Side-chain changes in a minibinder against Pseudomonas acyl carrier protein

The target is acyl carrier protein from Pseudomonas.

Target sequence: MHDIHETVREVVLRHTEAALAFLDLGPIDTQLRFDHLGASSLDIITIVSDAMRELRIKVPVEQLNSLSSIDALIDALSGAVAARASA

Starting binder sequence: MPERQRRAIAAEVDRLFGRAARGGSWLEVLGELLDLRAENPEHQDEVLEIWTVHLAAHREAEARANA

Every structure and outcome here reflects a computational model's view of the interface, and none is a laboratory measurement.

1. If you make F17I+W26I in this binder, predicted binding to the target goes up. On the binder's first helix, I17 rests against target L42, as the phenylalanine does. On the second helix, I26 still meets target S41, I44 and I45 but lacks the tryptophan's reach to L67. Elsewhere, binder W51 picks up target I45, while binder G24 loses its backbone hydrogen bond to target S41 and binder L30 parts from target L64. Smaller hydrophobic side chains may let the helices settle differently, but neither mutation can be credited alone. This candidate becomes the parent sequence, the best design so far and the one on which further mutations are made.

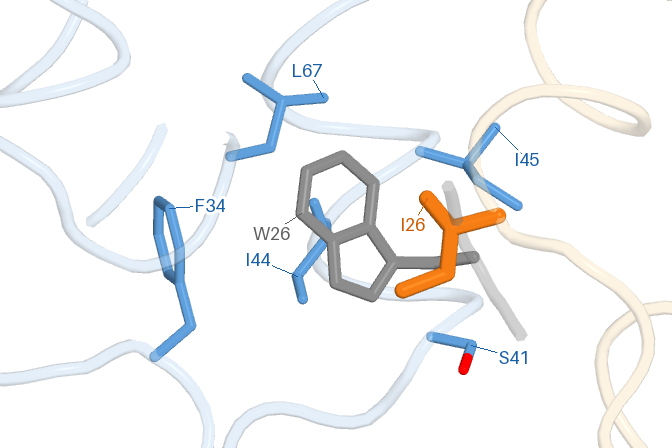
W26I is shown with target F34, S41, I44, I45 and L67, with the old side chain in gray, the new one in orange and target residues in blue. The close-ups each come from a single predicted structure, whose polar contacts are dashed; the text follows the consensus of the predictions, so the two can differ.

2. What is modeled in this case is W51Y, and it appears to impair binding severely. In the parent sequence, W51 on the third helix lies against target L42 and I45 and forms a hydrogen bond with target T46. With tyrosine there, the binder cannot be placed on the target with confidence. Tyrosine is also aromatic and can donate a hydrogen bond, so the site probably depends on the size and geometry of the indole ring. W51 stays.

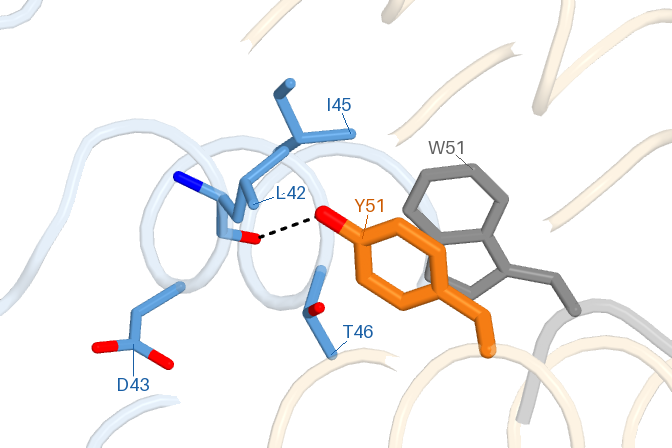
W51Y is shown beside target L42, D43, I45 and T46.

3. The computed binding call for L34E+W51Y+R59E is a large loss. In the parent sequence, binder L34 touches target M52 and K58, binder W51 engages target L42, I45 and T46, and binder R59 forms a salt bridge with target D43. The candidate has no dependable binding arrangement. Glutamate could be unwelcome both beside methionine and opposite aspartate, but W51Y is already very damaging alone, so the cost of the new charges is unknown. None of these mutations is kept.

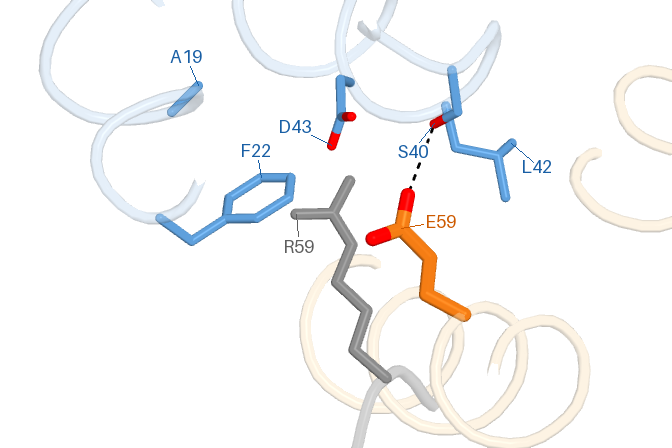
R59E is shown with target A19, F22, S40, L42 and D43.

4. According to the prediction, the L30E candidate binds the target far worse than the parent sequence. L30, on the binder's second helix, sits against target I45 and V48, and after the mutation the model finds no convincing way to seat the binder. Burying a carboxylate among such hydrocarbon side chains would strip away its water without supplying a polar partner, which is the likely problem. The leucine remains.

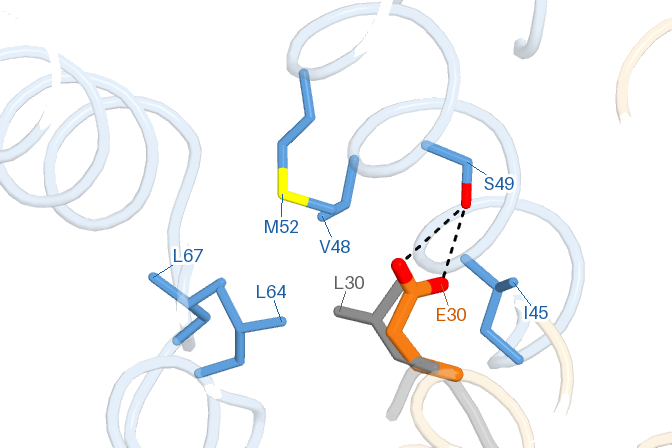
L30E is shown among target I45, V48, M52 and L64.

5. The short version for L30Y: binding is expected to be worse. The leucine's contacts with target I45 and V48 again give way to an uncertain placement, although the setback is smaller than with glutamate. Together, these results suggest that this spot prefers a moderately sized aliphatic group to either a charge or a bulky ring with a polar tip. The parent sequence is unchanged.

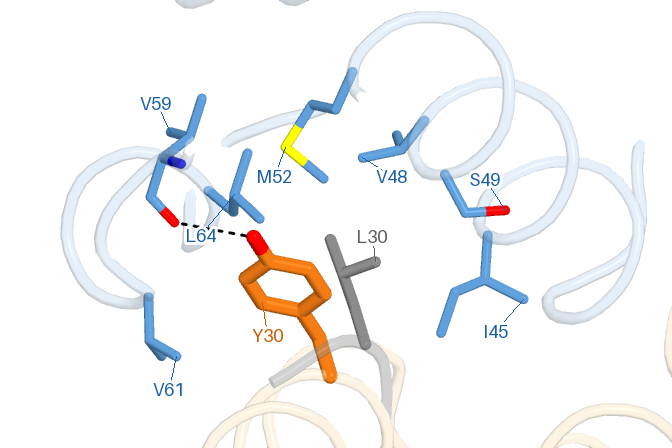
L30Y is shown near target I45, V48, M52, V61 and L64.

6. The model suggests that I17W leaves affinity for the target lower than before. Either side chain touches target L42. Around it, binder H58 gains contact with target L42 and binder L55 loses it, while binder W51 and R59 add packing against target T46 and F22, respectively. The large ring may disturb how its neighbors share that leucine; new contacts evidently do not guarantee a better design. I17 is retained.

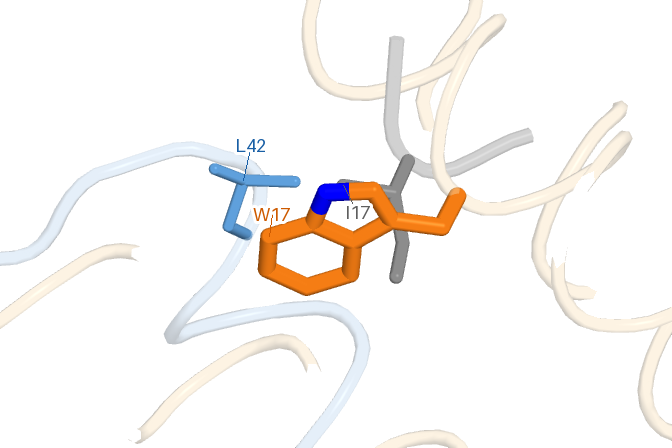
I17W is shown next to target L42.

7. If you make I26Q+R37F+D45W, predicted binding goes down sharply. In the parent sequence, binder I26 covers target S41, I44 and I45. Binder R37 lies against target R53 despite their shared positive charge, and binder D45 forms a salt bridge with that same arginine. The candidate's position on the target is too uncertain to read contacts from. Putting an amide on a largely nonpolar patch and removing a salt bridge could outweigh any relief of repulsion, though the effects cannot be separated. The set is dropped.

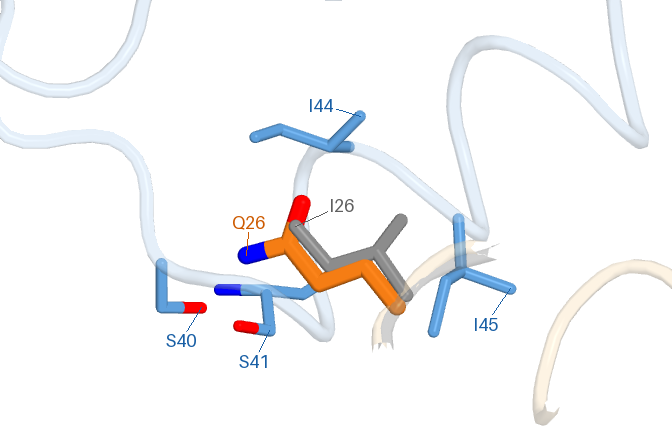
I26Q is shown with target S40, S41, I44 and I45, with the candidate superimposed on the parent sequence's pose.

8. Here the modeled mutation is A38E, and it appears to weaken binding. Position 38, on the binder's second helix, only grazes target K58, whether it holds alanine or glutamate. An acid near a lysine looks attractive on paper, but no salt bridge forms, and the contacts do not explain the decline. The parent sequence keeps its alanine.

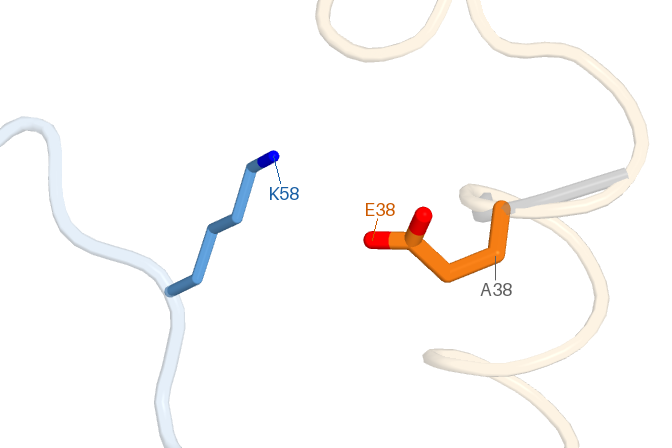
A38E is shown near target K58, with the earlier binder superimposed on the new pose.

9. For L48Q, the predicted binding call is a loss. Glutamine on the third helix still leans on target R53, as leucine does. Farther away, however, binder I17 and L55 lose contact with target L42, and binder W51 loses target I45. Leucine may suit the hydrocarbon stem of the arginine better and so help hold the whole binder in register. L48 stays.

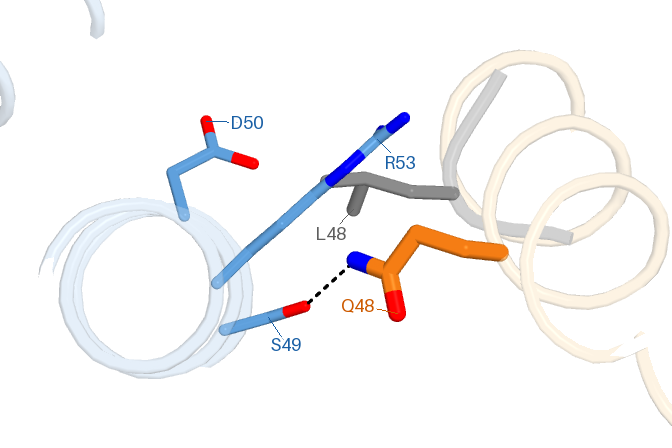
L48Q is shown with target S49, D50 and R53.

10. According to the prediction, the R59A candidate binds much more weakly than the parent sequence. Alanine cannot make the salt bridge that joins R59, on the binder's third helix, to target D43, and no reliable complex emerges. Because the mutation comes alone, it is good evidence that the arginine matters, probably as a charged anchor beside the hydrophobic patch. R59 is kept.

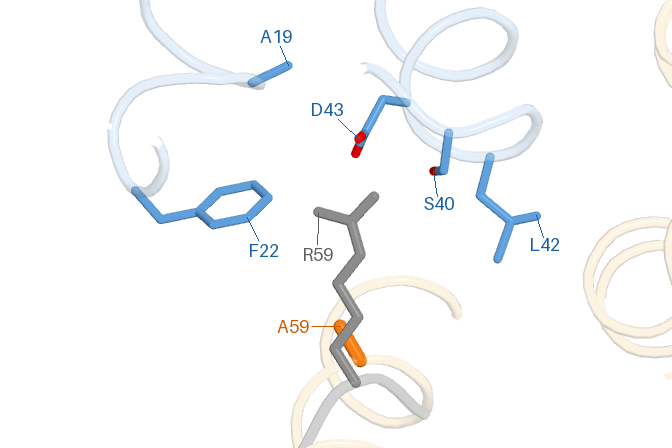
R59A is shown beside target A19, F22, S40, L42 and D43.

11. The short version for L55V: the prediction is better binding. Valine preserves this third-helix position's contact with target L42. Along the same helix, binder L48 now reaches target S49, binder H58 reaches target L42, and binder R59 reaches target F22. A shorter side chain plausibly lets the helix lie closer to the target, so that its neighbors do more of the work. This candidate becomes the parent sequence.

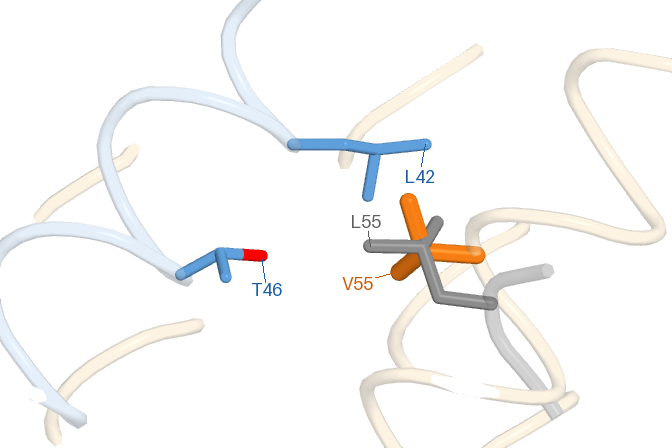
L55V is shown with target L42 and T46.

12. The model suggests that I26M leaves affinity about where it is. Methionine covers target S41, I44 and I45, just as isoleucine does. Binder D45 gains a salt bridge to target R53, but binder R37 brings a like charge near that arginine, and binder L27 loses target L67. Position 26 seems to accept more than one hydrophobic shape. With no clear advantage to the mutation, the parent sequence stands.

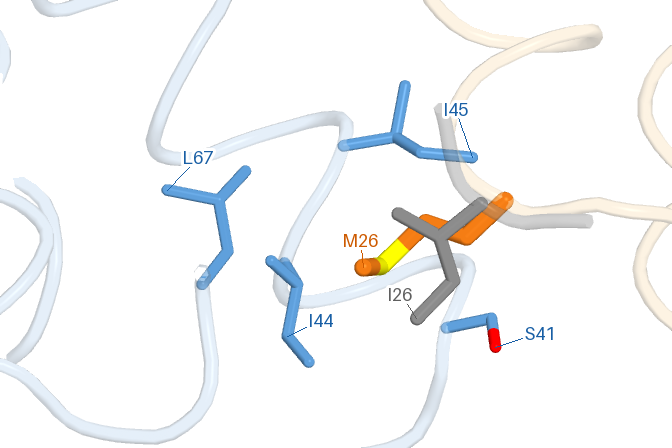
I26M is shown among target S41, I44, I45 and L67.

13. If you make A20V+I26W+T52K, computed binding goes up. V20 on the first helix keeps the alanine's contact with target L42, and W26, the starting residue at that position, covers target S41, I44 and I45. On the third helix, T52 hardly reaches target T46, whereas K52 lies along it and forms a salt bridge with target D50. Binder L27 trades target L67 for V61. Target R53 loses binder L48, pairs with binder D45 and has the like charge of binder R37 nearby. The lysine's salt bridge is an appealing explanation, but no candidate isolates it. All three mutations enter the parent sequence.

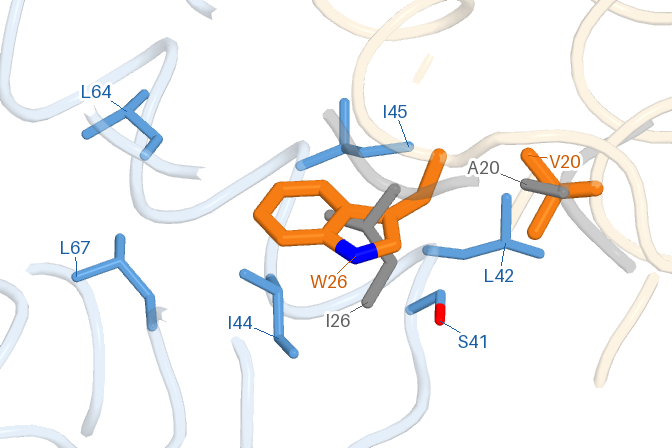
I26W and A20V are shown with target S41, L42, I44, I45, L64 and L67.

14. What is modeled this time is Q44W, and it appears to impair binding. Q44, on the binder's third helix, just brushes target R53, and the tryptophan finds no consistent partner, although binder W51 adds packing against target T46. A large hydrophobic group probably has little to offer at this polar edge, but the contacts give no clear cause for the loss. Q44 remains.

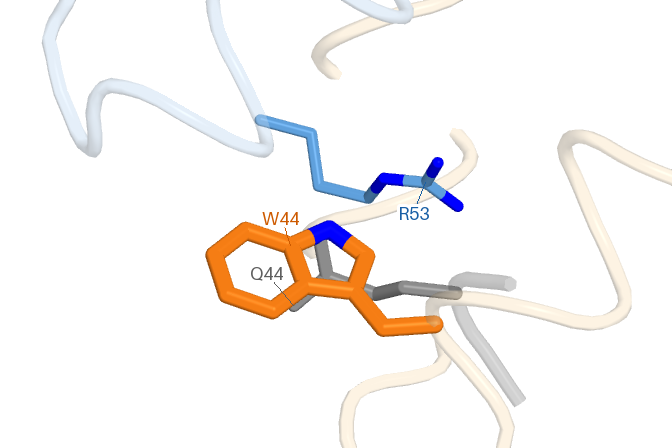
Q44W is shown near target R53.

15. The modeled binding call for L30I+L34I+W51F is a large loss. Binder I30 keeps target I45 and V48 and exchanges V61 for L64, while binder I34 still touches target M52. Binder F51 retains target I45 but loses both L42 and the hydrogen bond to T46, for which phenylalanine has no donor. New packing of binder L48 on target R53 and binder K52 on target D50 does not compensate. Losing the indole fits the W51Y result, although the beta-branched isoleucines may also fit less well on the second helix. The parent sequence takes none of them.

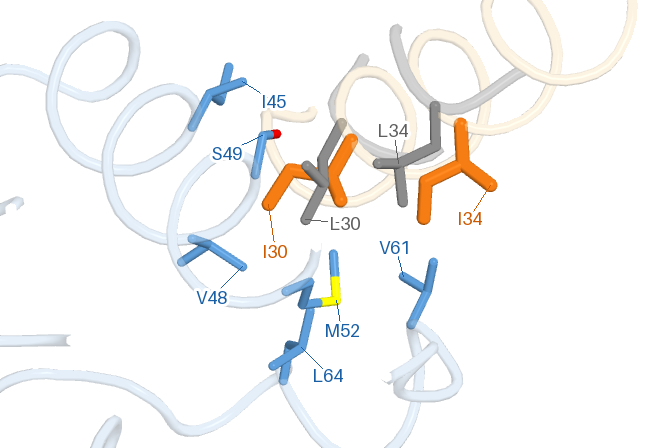
L30I and L34I are shown with target I45, V48, S49, M52, V61 and L64.

16. According to the prediction, the A38D candidate binds the target better than the parent sequence. Alanine has no lasting contact here, whereas aspartate forms a salt bridge with target K58. Binder D35 also pairs with that lysine, and binder L34 settles against it. Binder Q44 gains packing on target R53, and binder L48 loses target D50. Since A38E brings the same charge and fares worse than its parent, the shorter aspartate may position its carboxylate better, though the two are tested in different parent sequences. A38D is carried forward.

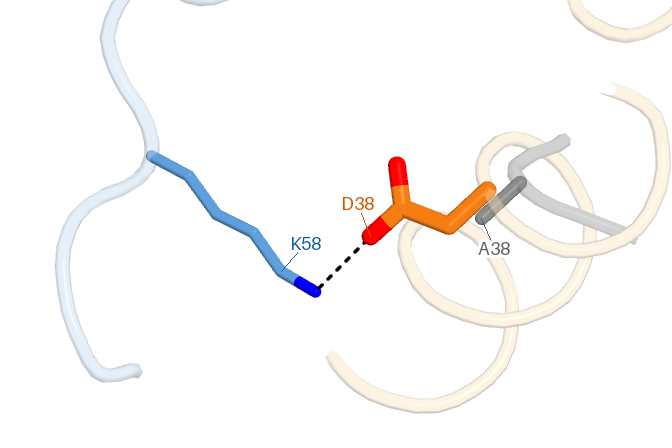
A38D is shown beside target K58.

17. The short version for I17E: much worse binding is expected. Glutamate still lies against target L42. Elsewhere, binder R37 gains a hydrogen bond to the backbone of target S49, and binder Q44 loses its hydrogen bond to target R53. A contact can survive while its chemistry deteriorates, and a charge pressed against leucine probably pays for lost water with little in return. I17 stays.

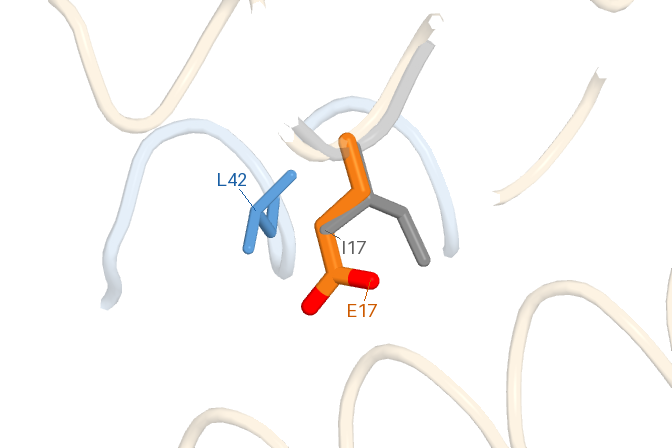
I17E is shown next to target L42.

The best design overall is candidate 16, which differs from the start by F17I+A20V+A38D+T52K+L55V. It is predicted to bind far better than the starting binder, and its interface is modeled with confidence.

Final binder sequence: MPERQRRAIAAEVDRLIGRVARGGSWLEVLGELLDLRDENPEHQDEVLEIWKVHVAAHREAEARANA

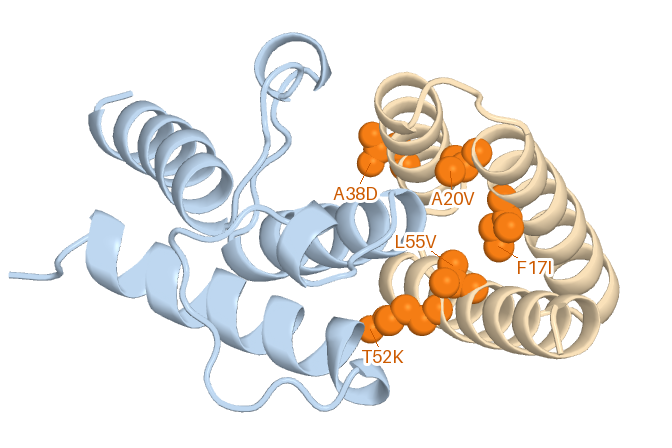
The whole final complex is shown with the target in pale blue, the binder in pale orange and the side chains that differ from the start as orange spheres.

Against this target, the predictions favor a closely fitted hydrophobic center. Binder I17, V20, W51, V55 and H58 surround target L42, while binder W26, L27, V29, L30 and L34 cover the surface formed by target I44, I45, V48, M52, V61 and L64. Position 51 does best with tryptophan, which combines packing with a hydrogen bond to target T46. Aliphatic side chains are preferred at 17, 30, 48 and 55, with valine ahead of leucine at 55. Position 26 is more forgiving, accommodating isoleucine, methionine or tryptophan.

Around that center, the predictions favor complementary charges that actually reach their partners: binder R59 with target D43, binder K52 with target D50, binder D45 with target R53, and binder D35 and D38 with target K58. Of these, R59 and D38 have the support of single mutations. The predictions argue against acids or large rings at 17 and 30, smaller aromatics at 51, glutamine at 48, tryptophan at 44 and removal of the arginine at 59. They also caution against treating glutamate as interchangeable with aspartate at 38.